# Fitting a minibinder to a Cryptosporidium GINS subunit domain-containing protein

The surface covered by the binder was largely helical, with small and nonpolar side chains lying among polar ones and the chain's N-terminal segment running alongside. It belonged to a GINS subunit domain-containing protein from Cryptosporidium, and the sequence used may represent a single domain.

Target sequence: MNNSIHKNPSVDLLNEYKAAGIHQFALYKENQFNDISKININHIESLQYLKPFISNISNGSQYDVAALTHLLCLQQNKIRILALLLKRCNQLKSQRWNNGSKLSDTIKSRISNNERIFFENYDTLINEYNQSISVKLDIPDFDICSNIHCTSMNTQNILCQIRTSGKITRTYLCNSNKLEAYDIDVYFNSGSLSFFKDNEVDQLQRNSLILRLSPDI

Starting minibinder, 91 residues: MSRKKLRDMSEEEIFEYASNDISLEEIADETFALYYKRKGEDMIGPEVDEKIVEAAAEGLIEYEGIEDEEEKEELREFVREQLEEFIEEML

Backbone model:
């Protein structure tokens, strides 16, 4: 039966987070994490005191029992703290994927400074990945977190292989809210792979510059 | 009773494992199992050794942050009951 004045603080933290549910960020309570760390430090100190009394023979003693109990308790607290922190980090990752680079003021008030730094680093990693893919595949404004890429498959990008090295003039959309276009010269090596729009493919194939590799939609 | 290693568990499985409310019974039971494995299971007598009860309780008292002496005694009685049950199952 739960006795709240004698309940292990790490279990209380997990139960509070569990009660908050998947869609809420529980407040980061630094004092509760510090209290659990103090308990673990006390367990470590007890283990250090017991070290000269611990037997390595098959005949155990009460010192072996004390050491085992302290070790198991230490490991349990560690597992609980790590599980909670992992869950919170994964919630922050989900925030980046679902809601973009900006955290709401509500979430900002509920996370630690280290968790904020984690989110900023994760955001930077996503932006660097997006930029790398945009450059390599010539896909402007690529965003791995966006569902727009699924609907953008209706623009009919076609995978092609370059037959002749050289310059290909390509047309890009300048603005997502307007159908404005601009031309950029892009240089391709023979044998390389690139995506082209359906209207580009017709002309480039007629000029024998590319070979269509994907099925026609 | 088979347990997955933590590295093989999903995030949700790890969180459920970590929040299990029966952790005191599990800690005590595992402590006694490991201790008697080292001592020799054929050396288990029918009587509860109070030194073992007090040694295990010391760790659990610290783990729970218990400071009141009456509450410490309640935890010692809990540990004694767990050791009695463990011995009965092994004999």
């Amino acid at each position: 039966m739960n006795n709240s004045i004698h309940k292990n603080p790490s279990v209380d933290l997990l139960n509070e987070y569990k009660a908050a549910g998947i869609h809420q960020f529980a407040l980061y309570k630094e004092n509760q994490f510090n209290d659990i760390s103090k308990i673990n430090i006390n367990h470590i100190e007890s283990l250090q005191y017991l070290k000269p009394f611990i037997s390595n023979i098959s005949n155990g003693s009460q010192y072996d029992v004390a050491a085992l109990t302290h070790l198991l308790c230490l490991q349990q607290n560690k597992i609980r703290i790590l599980a909670l922190l992992l869950k919170r980090c994964n919630q922050l990752k989900s925030q980046r994927w679902n809601n973009g680079s900006k955290l709401s003021d509500t979430i900002k008030s509920r996370i630690s400074n280290n968790e904020r730094i984690f989110f900023e680093n994760y955001d930077t990693l996503i932006n660097e990945y997006n930029q790398s893919i945009s450059v390599k595949l010539d896909i402007p404004d690529f965003d791995i977190c966006s569902n727009i890429h699924c609907t953008s498959m209706n623009t009919q990008n076609i995978l092609c292989q370059i037959r002749t090295s050289g310059k290909i003039t390509r047309t890009y959309l300048c603005n997502s809210n307007k159908l404005e276009a601009y031309d950029i010269d892009v240089y391709f090596n023979s044998g390389s792979l690139s995506f082209f729009k359906d209207n580009e493919v017709d002309q480039l194939q007629r000029n024998s510059l590319i070979l269509r590799l994907s099925p026609d939609i | 009773m088979s347990r997955k290693k933590l590295r093989d568990m999903s995030e949700e499985e790890i969180f459920e494992y970590a929040s299990n409310d029966i952790s005191l019974e599990e800690i005590a039971d595992e402590t006694f199992a490991l201790y008697y494995k080292r001592k020799g299971e054929d050396m288990i007598g029918p009587e509860v050794d109070e030194k073992i009860v007090e040694a295990a309780a010391e760790g659990l008292i610290e783990y729970e942050g218990i400071e009141d002496e009456e509450e410490k005694e309640e935890l010692r009685e809990f540990v004694r009951e767990q050791l009695e049950e463990f011995i009965e199952e092994m004999l």

All structures and outcomes here came from prediction rather than measurement, and real binding may differ. Each mutant was made from the best design so far, called the template, and compared with it. Mutations always refer to the binder.

## Helix 4 and the target's polar residues

The Leu60→Gln, Tyr63→Val mutant showed much poorer predicted binding and was discarded. In the template, Leu60 rested on target Thr69, while Tyr63 lay against target Asn8, Cys73, Gln76 and Asn77 and hydrogen-bonded to Arg80. The mutant could not be placed reliably. Valine lacks tyrosine's reach and hydroxyl, and glutamine makes a nonpolar contact polar, so either mutation could have been responsible.

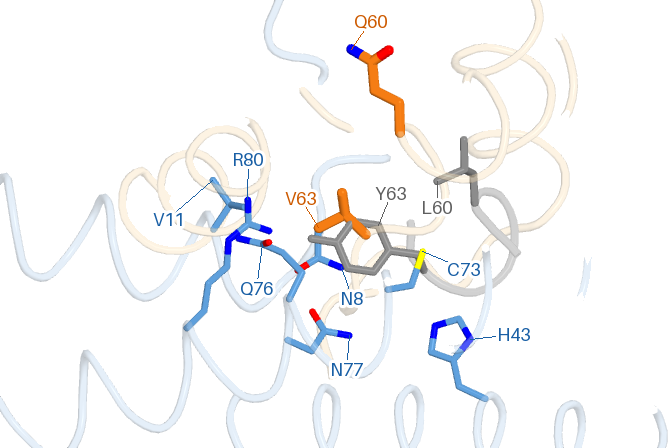
Tyr63→Val and Leu60→Gln overlaid on the template's pose near target Asn8, Cys73, Gln76 and Arg80, with old side chains gray, new ones orange and target residues blue. Only one of the repeated predictions is pictured each time, with dashes for its possible hydrogen bonds; the text follows the consensus of the predictions, so the two can differ.

The verdict on Ser19→Lys with Glu62→Leu was essentially unaffected predicted binding, and the template stood. Leu62 gave up glutamate's hydrogen bond to target Asn42 but still packed against Asn42 and His43, and also reached Ile39. Added nonpolar contact may have offset the lost bond. Lys19 left target Leu14 and only grazed Lys18.

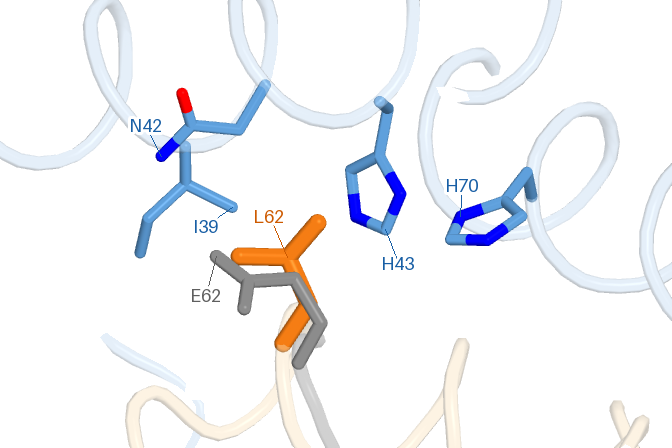
Glu62→Leu beside target Ile39, Asn42, His43 and His70.

With Glu64→Gly and Leu75→Ile, the binder was predicted to bind more strongly, and this mutant became the template. Glu64 had packed against target His6 and Asn8 and bonded to the Asn8 backbone, whereas glycine merely brushed Lys7 and Pro9. Neither residue at binder position 75 made steady contact. Fewer contacts do not explain a gain, although glycine may have eased the fit at the end of helix 4.

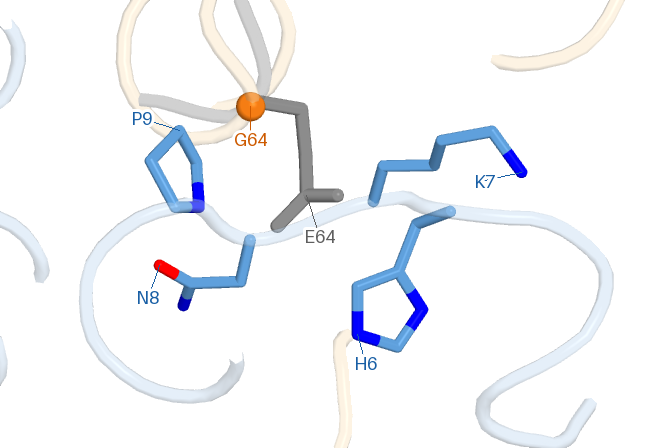
Glu64→Gly beside target His6, Lys7, Asn8 and Pro9.

The modelled grip of the Glu16→Asp, Lys51→Gly mutant was about as tight as before, so it was not adopted. Binder position 16 stayed clear of the target. Glycine lost most of Lys51's contact with target Gln62, suggesting that this contact mattered little.

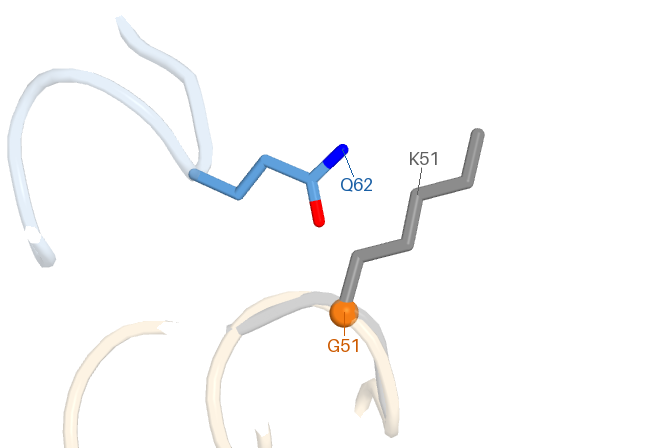
Lys51→Gly beside target Gln62.

## Around target Cys73

Ile27→Ser with Glu62→Ile was expected to lower affinity sharply, and the pair was dropped. No dependable pose emerged. Ile27 had packed on target Cys73, a contact poorly suited to small, polar serine. Since binder position 62 had accepted leucine, serine was the likelier cause, though isoleucine's branching near the backbone could also have hurt.

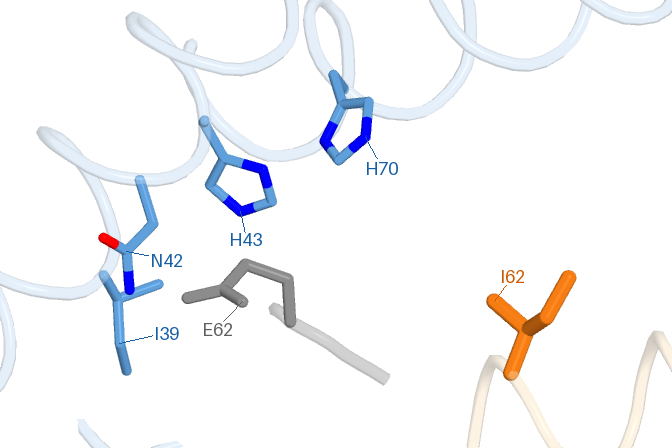
Glu62→Ile overlaid on the template's pose beside target Ile39, Asn42, His43 and His70.

The Asp49→Leu, Tyr63→Ser mutant showed far weaker predicted binding and was set aside. Its position on the target was uncertain. Asp49 had made no lasting contact, which pointed toward the loss of Tyr63. Serine retains a hydroxyl but lacks the ring that carried it out toward target Arg80.

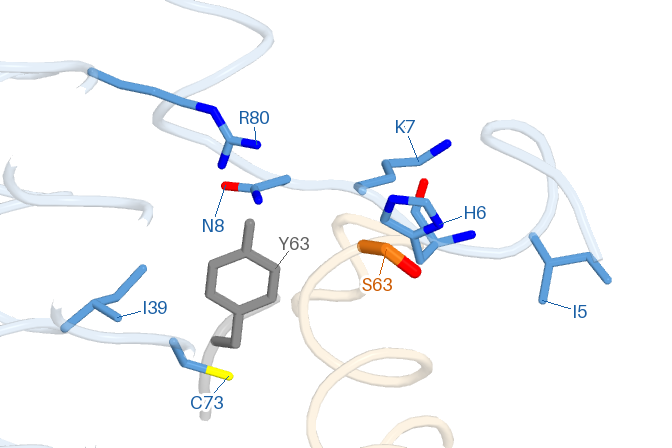
Tyr63→Ser overlaid on the template's pose near target Asn8, Ile39, Cys73 and Arg80.

For Glu62→Gln with Tyr63→Lys, the result was much poorer predicted binding, leaving the template in place. Again the binder found no convincing placement. Glutamine could in principle still bond to target Asn42, but lysine would replace a flat ring with a positive charge near target Arg80. The three tyrosine replacements together suggested a need for that residue, although none was tested alone.

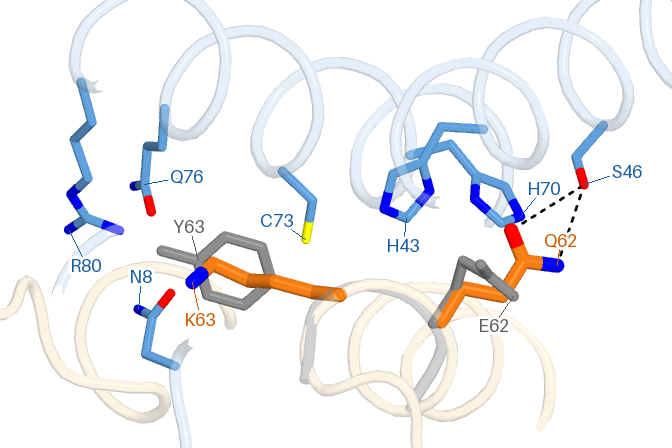
Tyr63→Lys and Glu62→Gln near target Asn8, His43, Cys73, Gln76 and Arg80.

## The patch around target Val65

Given Ser19→Ala and Ile52→Glu, the binder was predicted to bind far less strongly, and neither mutation was kept. Ile52 had packed on target Ser61 and Val65. Glu52 lay against target Tyr63 and Val65 and bonded to the Val65 backbone, while Ala19 rested on target Leu14. The cost of burying a charge beside valine plausibly outweighed the new bond.

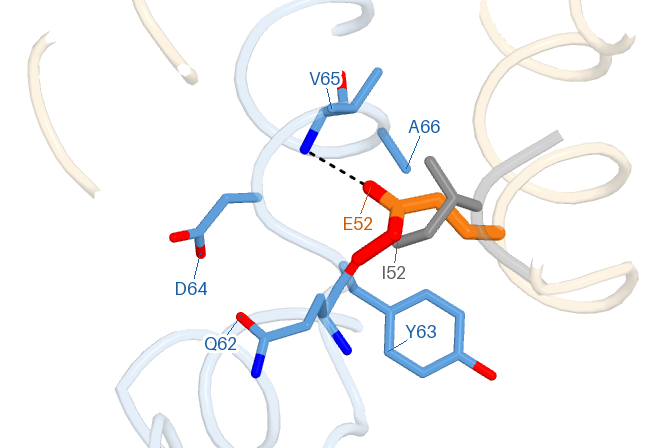
Ile52→Glu near target Gln62, Tyr63, Asp64 and Val65, with the old binder overlaid on the new pose.

The Leu24→Phe, Tyr35→Leu mutant had a looser modelled grip and was rejected. Both positions kept their target partners, His6 for residue 24 and Asp64 and Val65 for residue 35. Leucine may have covered its patch less fully than tyrosine, but the contacts did not settle the cause.

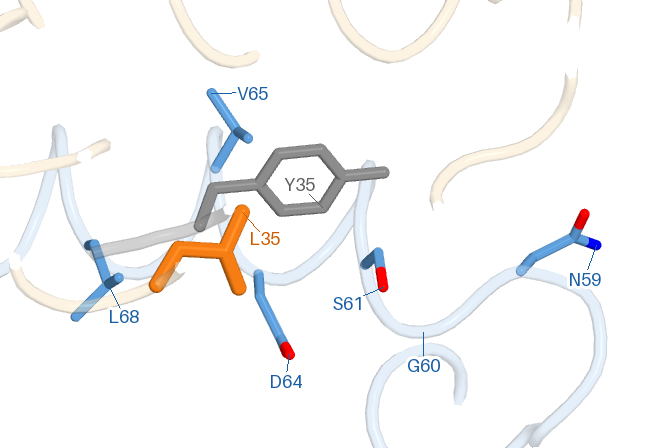
Tyr35→Leu near target Gly60, Ser61, Asp64, Val65 and Leu68.

Glu30→Ala with Thr31→Ala was expected to raise affinity, and both entered the template. Glu30 had pressed against target Leu72, and Thr31 had lightly touched Val65, Leu68, Thr69 and Leu72. The alanines made only slight contact. Alanine favors helices, and removing polar groups may have helped helix 3 settle on this mostly nonpolar surface. Elsewhere, binder Glu71 gained a salt bridge to target Lys7.

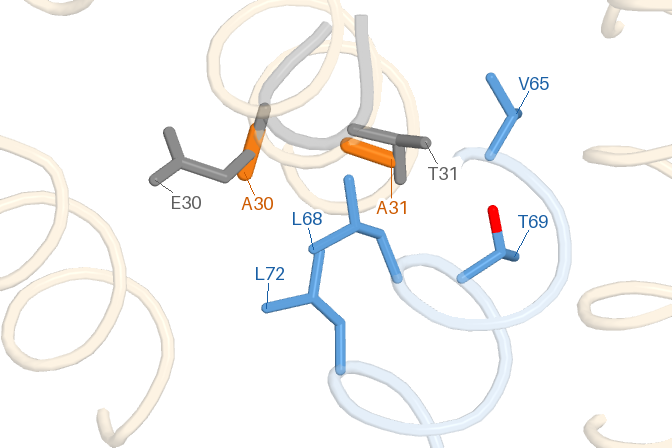
Glu30→Ala and Thr31→Ala facing target Val65, Leu68, Thr69 and Leu72.

## From target Asp64 to Arg80

The Glu58→Arg, Leu60→Ile mutant showed much poorer predicted binding and was not retained. Binder position 58 only skimmed target His70 with either side chain. Ile60, however, lost most of leucine's packing on target Thr69. The two residues are isomers, so branching close to the backbone may have spoiled the fit.

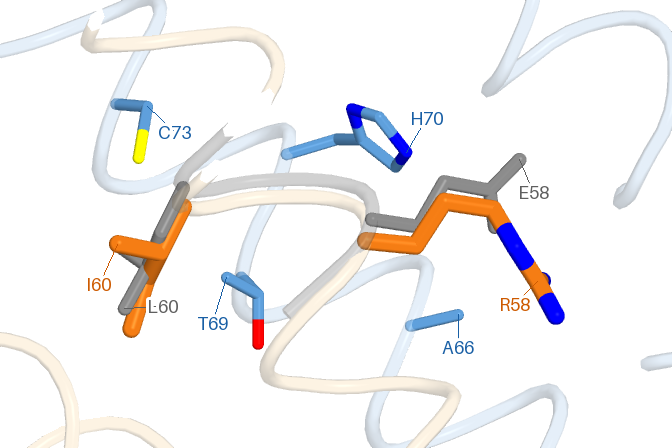
Leu60→Ile and Glu58→Arg near target Ala66, Thr69, His70 and Cys73.

Asp21→Asn with Arg38→Leu amounted to poorer predicted binding, and the template was unchanged. Asp21 had formed a salt bridge with target Arg80, whereas neutral asparagine just touched Gln76. Arg38 had grazed target Asn59 and Leu68, and its replacement packed against charged Asp64. Losing the ion pair was a plausible cause, though leucine was also an unpromising partner for aspartate.

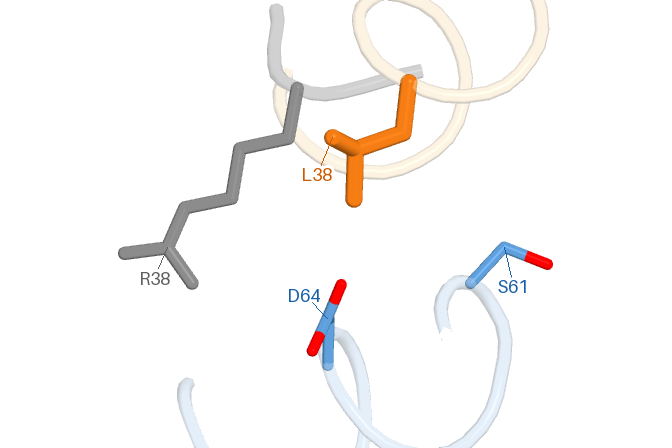
Arg38→Leu near target Ser61 and Asp64, with the old binder overlaid on the new pose.

Carrying Glu16→Asp, Ile22→Pro, Lys51→Gly and Glu88→Lys, the binder was predicted to bind more strongly, and all four passed into the template. Pro22 kept isoleucine's packing on target Gln76 but lost the backbone hydrogen bonds to Gln76 and Arg80. Binder Ser19 gained a backbone bond to Gln76, and binder Phe15 and Ala18 settled on target Leu68 and Leu72, respectively. Gly51 scarcely met target Gln62, and binder positions 16 and 88 made no steady contact. Because the mutations at 16 and 51 had earlier been neutral together, stiffening of the loop by proline was a reasonable but unproven explanation.

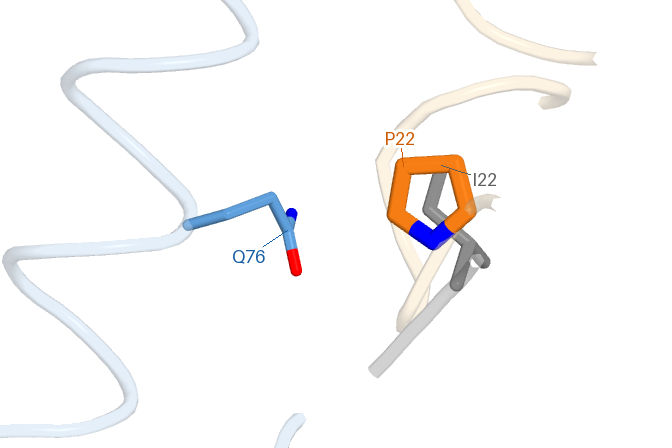
Ile22→Pro beside target Gln76.

The modelled grip of the Pro22→Ile, Leu60→Ile mutant was far looser, so the template remained. Ile22 made only glancing contact with target Gln76 and Arg80, and the backbone bonds from binder Ser19 and Asp21 to Gln76 disappeared. Ile60 again largely lost target Thr69. Both mutants containing Ile60 had fared badly, so the decline could not be assigned to the loop alone.

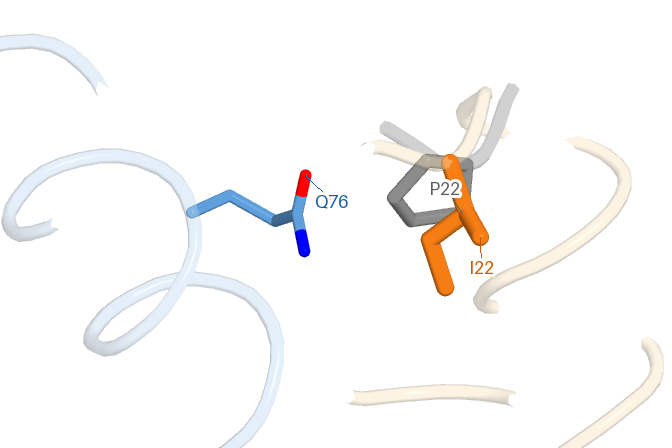
Pro22→Ile beside target Gln76.

## The target's N-terminal segment

Lys5→Glu with Gly64→Glu was expected to lower affinity greatly, and the pair was discarded. Binder position 5 stayed away from the target. Glu64 packed on target His6 and Asn8 and bonded to the backbone of Lys7 and Asn8, but binder Leu24 lost target Ile5 and binder Glu71 lost target Ser4. The larger side chain may therefore have displaced this segment, trading local bonds against a wider fit.

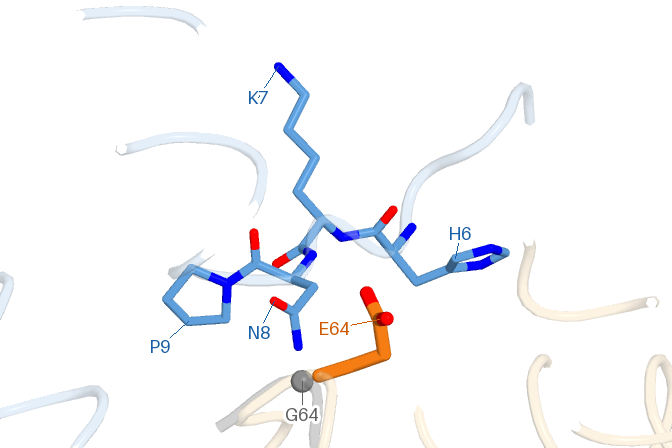
Gly64→Glu beside target His6, Lys7, Asn8 and Pro9.

## The complete interface

The best design carried Glu16→Asp, Ile22→Pro, Glu30→Ala, Thr31→Ala, Lys51→Gly, Glu64→Gly, Leu75→Ile and Glu88→Lys. Its predicted binding was far better than that of the starting binder, and its interface was modelled with confidence.

Final sequence: MSRKKLRDMSEEEIFDYASNDPSLEEIADAAFALYYKRKGEDMIGPEVDEGIVEAAAEGLIEYGGIEDEEEKEEIREFVREQLEEFIKEML

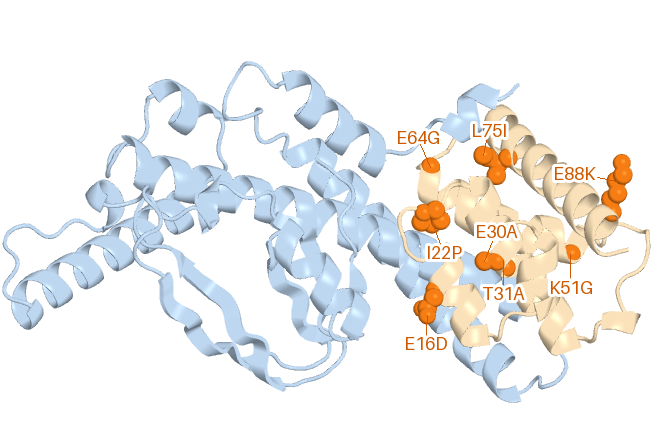
The final complex, with the target pale blue, the binder pale orange and side chains that differ from the start shown as orange spheres.

## What the target wants from a binder

The predictions favored nonpolar coverage of target Val65, Leu68, Thr69 and Leu72, supplied by binder Phe15, Ile27, Leu34, Tyr35, Ile52 and Leu60, with small alanines at 30 and 31. They also favored tyrosine at binder position 63, spanning target Asn8, Cys73, Gln76 and Arg80.

Around this core, the preferred binder had an acid at 21 for target Arg80, proline at 22 beside target Gln76, and arginine at 38 for target Asp64. Glycine at 64 accompanied a fit in which binder Leu24, Ile75 and Phe78 covered target Ile5 and binder Glu71 paired with target Lys7. Binder position 51 tolerated glycine, and 62 accepted glutamate or leucine.

Since mutations were tested in groups, these preferences remain inferences. The predictions argued against replacing Tyr63, putting serine at 27 or a charge at 52, exchanging Leu60 for isoleucine or glutamine, neutralizing Asp21, and restoring glutamate at 64.